# Design review: a helical minibinder for a DUF4952 protein

The target is a DUF4952 domain-containing protein from Pseudomonadota, possibly a single domain of it.

Target sequence: MAHASGAMGRSAAPAPLKFGCADFLSRLHIKPPHVLFIKCELDKGQQGKPLRAVYRVAGAHAAAVEAFFERVANLPHLKKSCCQWDSPPGQFTGDDGRTYMVYMMSAETDVKRRKQWRNIPSFEIVVETLTEDI

The site combines a β-strand surface, including Met101, Tyr103, Glu128 and Leu130, with loops, notably the stretch from Lys79 to Pro89. The 70-residue binder meets it mainly through helices 2 and 3.

Starting design: MEEDFEELRRRYMEFIEKEIKKNPDPEKLMEEFRERKTYLIENGEASLENARKLMRDVARLVFFIALKNR

The predicted pose of the binder on its target:
């Protein structure tokens, strides 16, 4: 299916006049290649009532995506622990003035070497922003 | 088991809130928590999913308190 979003000729979706759940990476123009938007949800039961956008990327592309978020969000290098590769989150301020947290973690895996990330089916990326002060 | 995890979560959130307000070193606290997460999963005290949720709870608290103090 062809992309409709792009440069010019943009018809107005009715503006997102208030802040809400969305594909934040696309909206902020920092969505790296191969990253698939899955969903966004408001988590009313968690402190800060975060809006949480979830993405996936195949293991073959995960190292490039990690490097991207290291640059734009100071995401710490992922390390293998227990049953997955992950790190503490990164964070960035979007063009909208909001702070976003970025998490990246692998599917559960026994893979121990970065060179074998292509054998991990997917990595998940989570991008969150709070709607309330903590 | 789910009830036990909610109590564990509450205790950790209280501890972290005190620590970050007292001595804000968010990178150190997050790295210490990564180690604790591994322990919780290996000892069956948290599923992987619950451990990931807790990581996000801890991070929100740590980084938003630290961010407000800068």
């Amino acid at each position: 299916m062809a992309h409709a979003s792009g440069a010019m000729g943009r018809s107005a979706a009715p503006a997102p006049l208030k802040f809400g759940c969305a594909d934040f990476l696309s909206r902020l123009h920092i969505k790296p290649p191969h990253v698939l938007f899955i969903k966004c949800e408001l988590d009313k039961g968690q402190q800060g009532k975060p809006l949480r956008a979830v993405y996936r990327v195949a293991g073959a592309h995960a190292a490039a995506v990690e490097a991207f978020f290291e640059r734009v969000a100071n995401l710490p290098h992922l390390k293998k622990s227990c049953c997955q590769w992950d790190s503490p989150p990164g964070q960035f301020t979007g063009d909208d003035g909001r702070t976003y947290m970025v998490y990246m973690m692998s599917a559960e895996t026994d893979v121990k070497r970065r060179k074998q990330w292509r054998n991990i089916p997917s990595f998940e990326i989570v991008v969150e922003t709070l709607t309330e002060d903590i | 088991m789910e009830e036990d995890f909610e109590e564990l979560r509450r205790r950790y959130m209280e501890f972290i809130e005190k620590e970050i307000k007292k001595n804000p070193d968010p990178e150190k606290l997050m790295e210490e928590f990564r180690e604790r997460k591994t322990y919780l999963i290996e000892n069956g005290e948290a599923s992987l999913e619950n451990a990931r949720k807790l990581m996000r709870d801890v991070a929100r608290l740590v980084f938003f308190i630290a961010l407000k103090n800068r």

Every structure and outcome here is a computational prediction, untested by experiment. Each mutant is made from the current lead, initially the starting design, and compared with it. Mutated residues belong to the binder, and their contact partners to the target.

## 1. L61Q and F64L

On helix 3, Leu61 grazes the target's Gln47 and Ile134, while Phe64 packs against Leu130 and Ile134. The mutant is disfavored by the calculation. Leu64 keeps both partners, but Gln61 only brushes Gln47, and the binder's Arg34 leaves the target's Ser87 and Pro88. A polar residue may suit position 61 poorly, though the mutations are not separated.

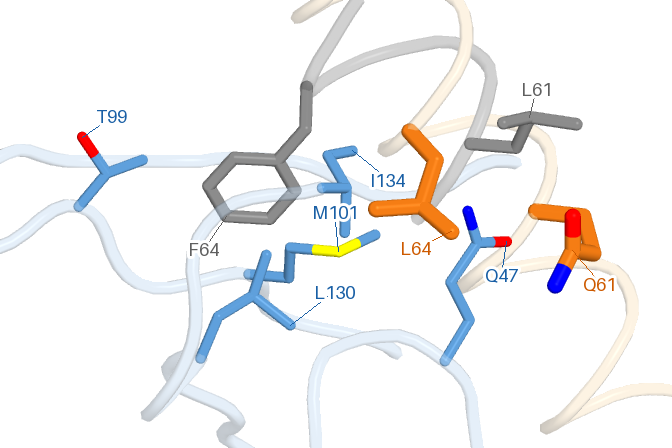
F64L and L61Q near target Gln47, Leu130 and Ile134, with old side chains gray, new ones orange and target residues blue. Throughout, dashed lines are the polar contacts of just the one model drawn; some don't hold up in repeat predictions, and the text doesn't count them.

## 2. E31D and L67F

Glu31, on helix 2, lightly touches the target's Lys79 and Pro88; Leu67, on helix 3, rests on Thr99. These mutations are predicted to be deleterious. Asp31 no longer reaches Lys79, and Phe67 adds Gln91. The binder's Arg56 loses its salt bridge to Glu128 and Phe64 leaves Leu130, so the larger ring may disturb helix 3.

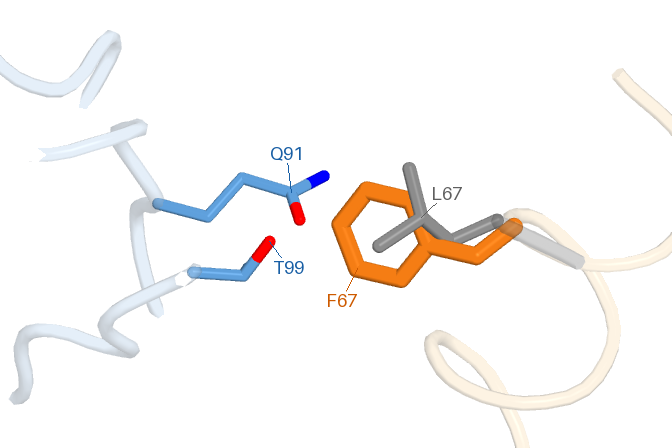
L67F beside target Gln91 and Thr99.

## 3. R34W and K53E

Arg34, on helix 2, pairs with the target's Asp86 and packs on Ser87 and Pro88, close to the like charge of Lys79. Lys53, on helix 3, has no stable partner. The calculation disfavors the combination. Trp34 covers Asp86 through Pro88 without the salt bridge, and Glu53 grazes Gln46. Helix 3 loses its polar links from Arg56 to Glu128 and from Asp57 to Gln47. Either mutation could be responsible.

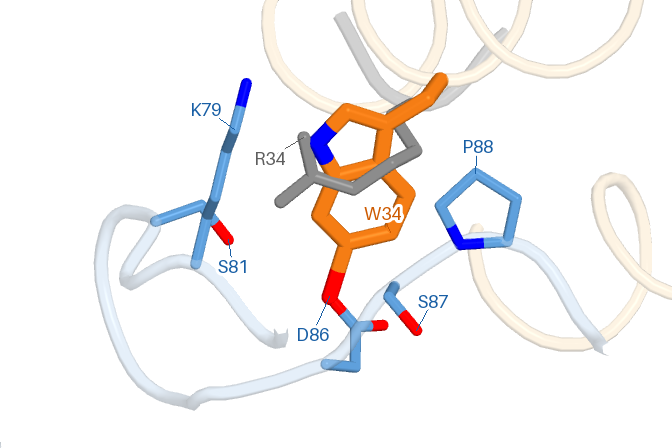
R34W at target Lys79, Asp86, Ser87 and Pro88.

## 4. R34W and F64S

The same replacement of Arg34 at the target's Asp86 loop now accompanies a change to Phe64, which covers Leu130 and Ile134. This mutant is predicted to be beneficial and becomes the current lead.

Trp34 packs on Lys79, Asp86, Ser87 and Pro88 and hydrogen-bonds to Asp86. Ser64 retains only Ile134, and the binder's Arg56 loses its salt bridge. An indole plausibly suits this loop, offering a broad face and a hydrogen-bond donor without repelling Lys79. Since R34W also appears in mutant 3, however, the accompanying mutation matters.

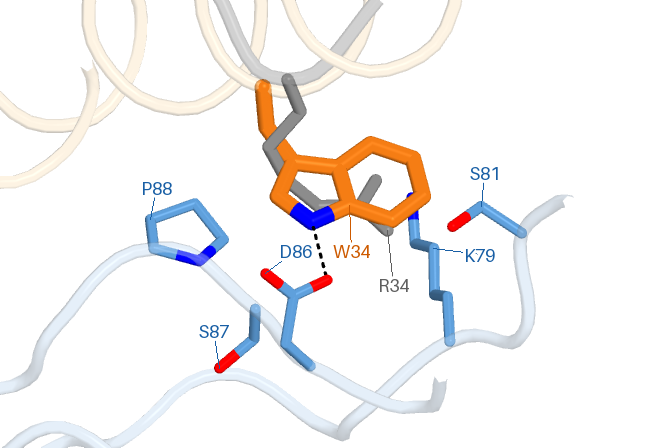
R34W against the target loop from Lys79 to Pro88.

## 5. W34N and R52L

Trp34 spans the target's loop from Lys79 to Pro88. The binder's Arg52, on helix 3, packs on Met105 and hydrogen-bonds to Gln84 and the Ser106 backbone. Replacing both is disfavored by the calculation. Asn34 keeps only Pro88, while Leu52 just skims Gln84 and Asp86. Lost loop coverage and lost hydrogen bonds probably both contribute.

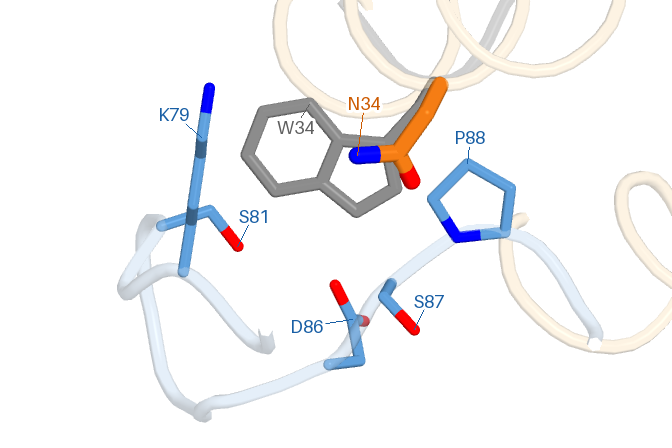
W34N near target Lys79, Asp86 and Pro88.

## 6. R60Y and K68Y

On helix 3, Arg60 lies across the target's Met101 and Leu130 and forms a salt bridge with Glu128, despite the nearby target Arg52. Lys68 hydrogen-bonds to the Ile134 backbone. The mutant is predicted to be strongly deleterious. Tyr60 keeps the packing, adds Ile134 and hydrogen-bonds to Glu128, while Tyr68 finds no lasting partner. Extra packing seems a poor substitute for the two positive side chains.

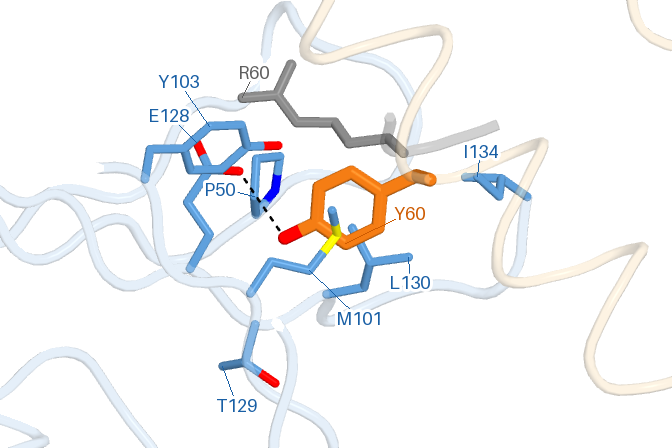
R60Y among target Met101, Glu128, Leu130 and Ile134.

## 7. R60A and K68T

Smaller residues now replace Arg60 and Lys68, the partners of the target's Glu128 and Ile134 backbone. The calculation strongly disfavors them. Ala60 touches only Leu130, and Thr68 makes no steady contact. The binder's Arg56 takes up Glu128 and Gln46, evidently without compensating. At least one of the original residues appears important, but they only ever change together.

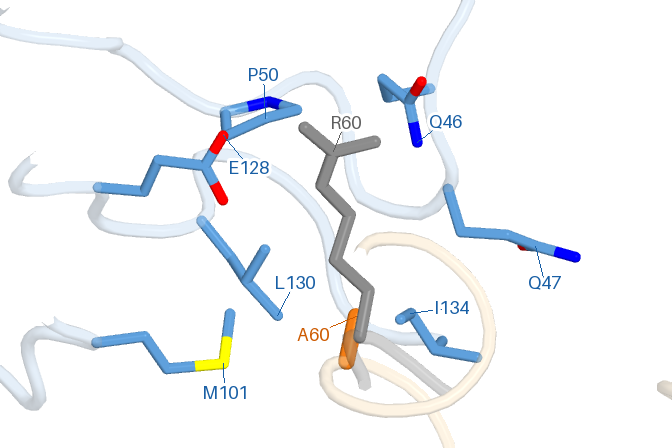
R60A near target Met101, Glu128 and Leu130.

## 8. T38N and R56M

Thr38, on helix 2, rests on the target's Ser81. Arg56, on helix 3, packs on Tyr103 near the positive target Arg52. The pair is favored by the calculation and is carried forward in the current lead.

Asn38 keeps Ser81, while Met56 packs on Pro89, Met101, Tyr103 and Glu128. The binder's Met30 and Met55 also gain Pro89, and its Arg52 gains Tyr103. Methionine probably helps by filling a largely hydrophobic patch and removing charge repulsion, although its effect is not isolated.

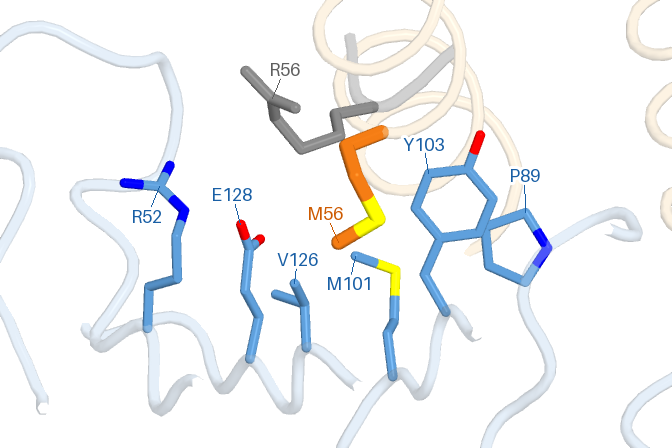
R56M among target Arg52, Pro89, Met101, Tyr103 and Glu128.

## 9. N43K and R52K

Asn43, on helix 2, has no regular target contact. The binder's Arg52 packs on Tyr103 and Met105 and hydrogen-bonds to Gln84 and the Ser106 backbone. The result is predicted to be deleterious. Lys43 stays unengaged. Lys52 keeps the packing but trades the hydrogen bonds for a salt bridge to Glu124. Together with R52L, this suggests that arginine's branched hydrogen-bond donors matter beyond its charge.

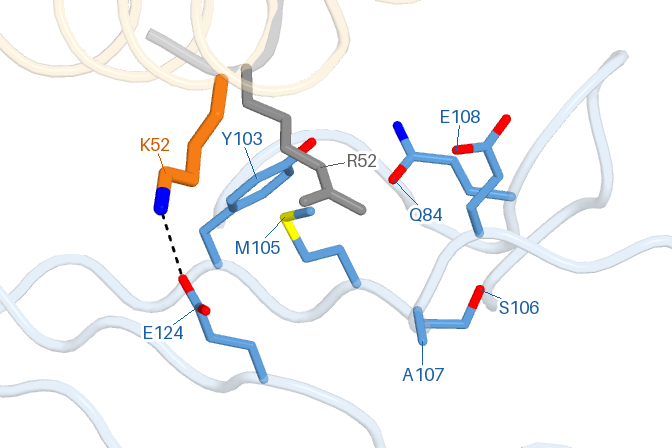
R52K near target Gln84, Tyr103, Met105, Ser106 and Glu124.

## 10. N23S and Y39F

Neither Asn23, in a binder loop, nor Tyr39, on helix 2, consistently touches the target. The mutations are predicted to be neutral and are not kept. Ser23 and Phe39 likewise have no steady partners, which probably explains the indifference.

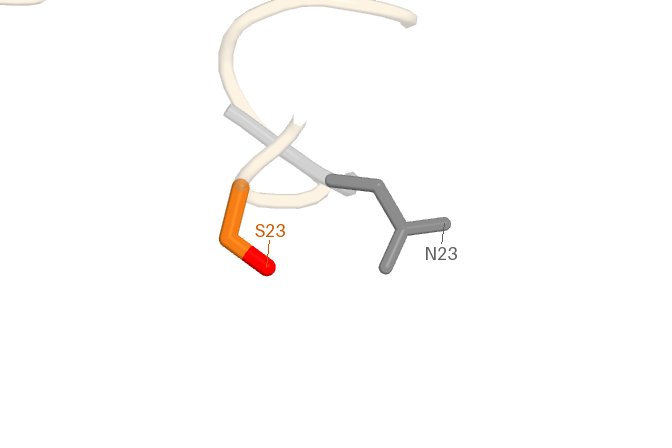
N23S, with no target residue near enough to draw.

## 11. R9W and R52L

Arg9, on helix 1, grazes the target's Gln46, and the binder's Arg52 bonds to Gln84 and Ser106. This mutant is heavily disfavored by the calculation. Trp9 has no stable contact, and Leu52 again only skims Gln84 and Asp86. The binder shifts, bringing helix 1 onto Asp86 and Pro88 as its Met30 leaves Pro88 and Pro89. Losing the position 52 anchor may permit this, though Trp9 could also drive it.

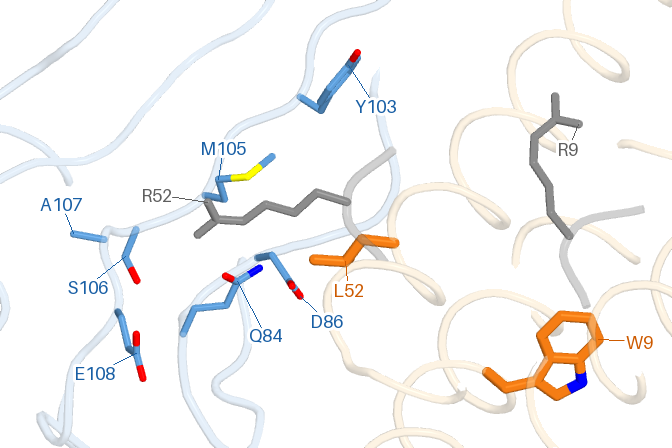
R52L and R9W, with target Gln84, Asp86, Met105 and Ser106.

## 12. M13E and E31Q

Both positions are peripheral: Met13, on helix 1, brushes the target's Gln47, and Glu31 brushes Lys79 and Pro88. The calculation disfavors the mutant. Glu13 still grazes Gln47, and Gln31 keeps only its light touch on Pro88. Such small contact changes do not explain the outcome.

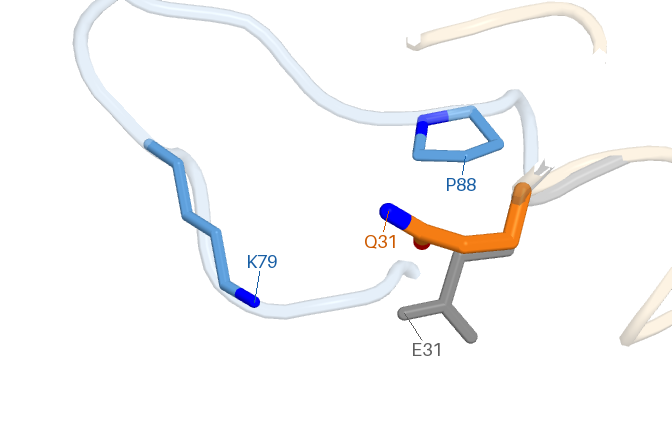
E31Q near target Lys79 and Pro88.

## 13. P24N and L61E

Pro24 sits in a binder loop without a target partner, and Leu61 just reaches Ile134. The mutations are predicted to be strongly deleterious. Asn24 remains unengaged and Glu61 hydrogen-bonds to Gln47, but the binder's Arg52 loses the Ser106 backbone and Arg60 leaves Pro50. As with L61Q, polarity here may unsettle helix 3; removing proline could also loosen the fold.

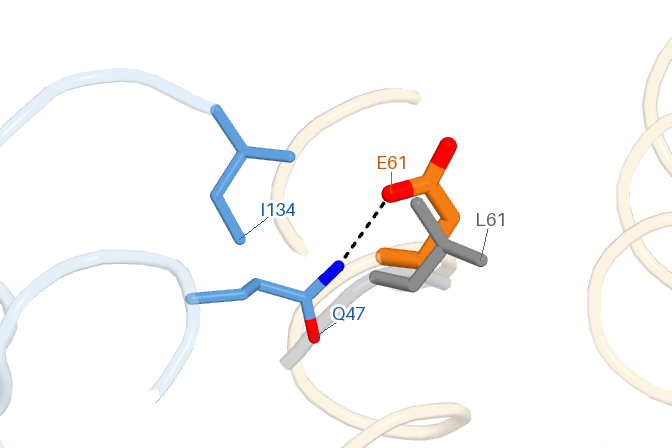
L61E beside target Gln47 and Ile134.

## 14. R9F and F63M

Arg9 lightly contacts the target's Gln46, while Phe63, on helix 3, lies over Pro89, Gly90, Gln91 and Met101. The calculation strongly disfavors this pair. Phe9 finds no steady partner, and Met63 keeps only Gln91 and Met101. The binder repositions, with helix 1 reaching Lys79, Ser81 and Cys82. The flat ring at 63 may be needed, but a shift also accompanies R9W, so an aromatic at 9 is suspect too.

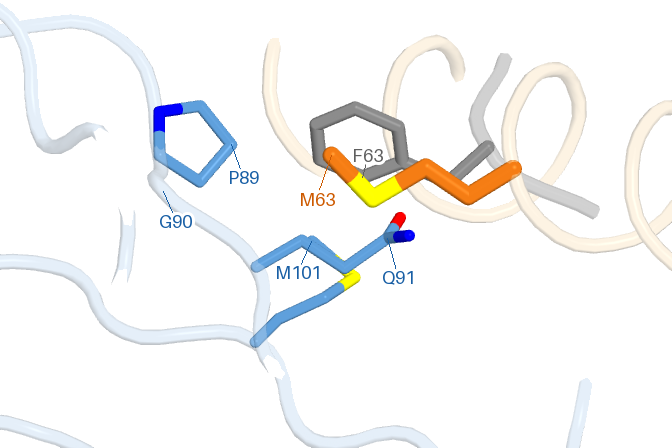
F63M over target Pro89, Gly90, Gln91 and Met101.

## 15. M56Y and F63N

Met56 and Phe63 share the target's Pro89 and Met101, with Met56 extending to Tyr103 and Glu128. Changing both is predicted to be deleterious. Tyr56 lies against Tyr103 and hydrogen-bonds to the target's Arg52, while Asn63 hydrogen-bonds to Gln91 and keeps Met101. Both abandon Pro89, as does the binder's Met55, suggesting that polar bonds cannot replace this hydrophobic packing.

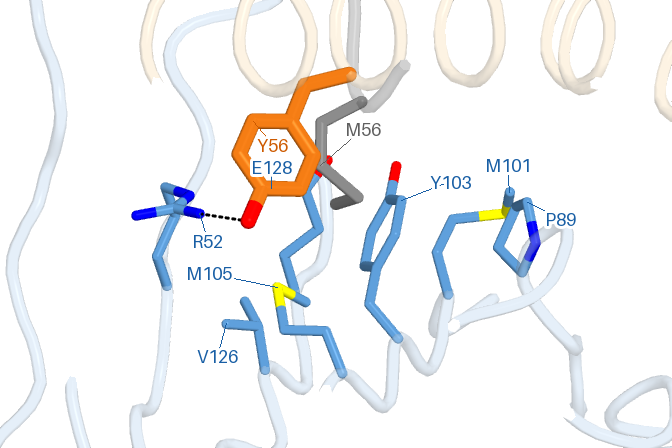
M56Y among target Arg52, Pro89, Met101 and Tyr103.

## 16. I41T and L48T

Ile41, on helix 2, packs on the target's Cys82, and Leu48, on helix 3, on Gln84 and Glu108. The threonines are disfavored by the calculation. Thr41 scarcely reaches Cys82, and Thr48 hydrogen-bonds to Glu108 but leaves Gln84. The binder's Arg52 loses its bonds to Gln84 and Ser106, so the larger hydrophobic residues may help hold it in place.

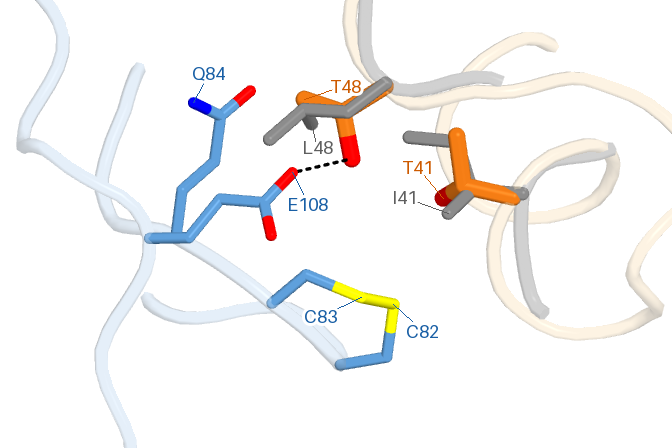
L48T and I41T near target Cys82, Gln84 and Glu108.

## 17. E31M and K37T

On helix 2, Glu31 skims the target's Lys79 and Pro88, and Lys37 forms a salt bridge with Asp86. The mutant is predicted to be neutral, leaving the current lead unchanged. Met31 packs on Pro76 and Pro88, whereas Thr37 loses Asp86 and the binder's Met30 leaves Pro88 and Pro89. Gains and losses may cancel.

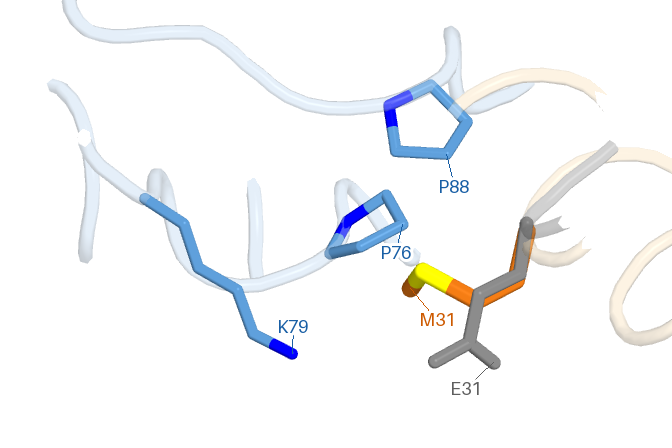
E31M near target Pro76, Lys79 and Pro88.

## 18. R9Q and F63H

Arg9 grazes the target's Gln46, and Phe63 covers Pro89 through Gln91 along with Met101. These mutations are predicted to be strongly deleterious. Gln9 preserves the light contact, but His63 loses Pro89 and Gly90. Methionine and asparagine lose the same pair, pointing to a need for phenylalanine's broad nonpolar face, though no mutant changes it alone.

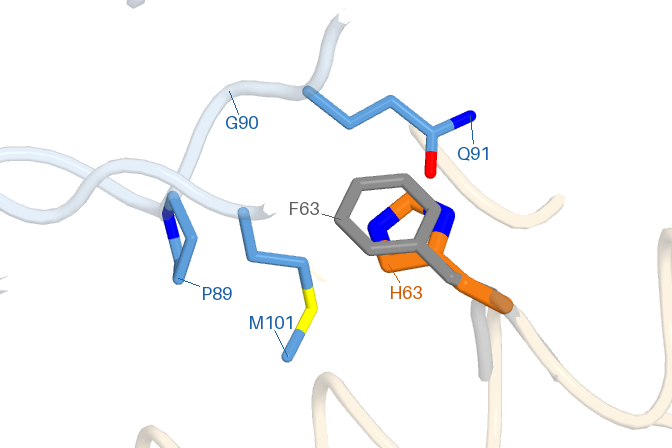
F63H over target Pro89, Gly90, Gln91 and Met101.

## 19. E42D and L67M

Glu42, on helix 2, packs on the target's Cys82, and Leu67 now only brushes Thr99. The calculation disfavors the mutant. The shorter Asp42 hardly reaches Cys82, and Met67 merely grazes Gln91 and Thr99. Reduced packing on Cys82 is a plausible cause.

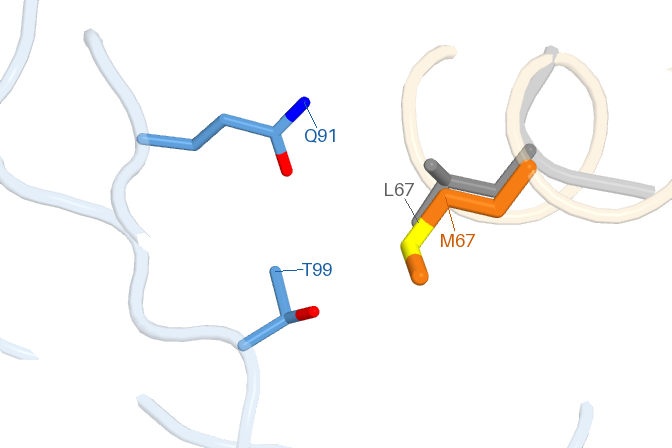
L67M beside target Gln91 and Thr99.

## The best design and what the target wants

Mutant 8 is the best overall, carrying R34W, T38N, R56M and F64S. The calculation strongly favors it over the starting design and models its interface with confidence.

Final sequence: MEEDFEELRRRYMEFIEKEIKKNPDPEKLMEEFWERKNYLIENGEASLENARKLMMDVARLVFSIALKNR

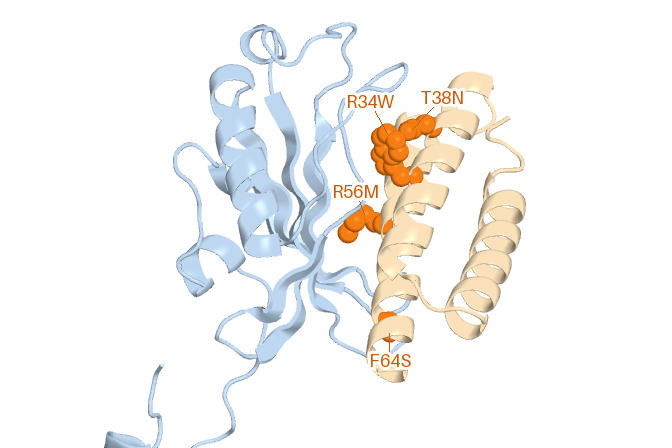
The final complex, with the target pale blue, the binder pale orange and the side chains that differ from the start as orange spheres.

Because mutations come in pairs, each positional preference is an inference. The predictions favor a hydrophobic center, with binder Met55, Met56 and Phe63 around the target's Pro89, Met101 and Tyr103. Along the target's loop, they favor Trp34 over Lys79 and Asp86 through Pro88, with Ile41 and Glu42 reaching Cys82 and Leu48 against Gln84.

Long, basic binder side chains flank this center: Arg52 for Gln84 and the Ser106 backbone, Arg60 for Glu128, and Lys68 for the Ile134 backbone. A small serine is accommodated at 64, and the Lys37 salt bridge appears expendable alongside Met31.

The predictions argue against replacing binder Arg52 or Phe63, removing Arg60 and Lys68 together, or putting polar residues at 61 or aromatics at 9. Above all, they disfavor trading hydrophobic packing for a new hydrogen bond.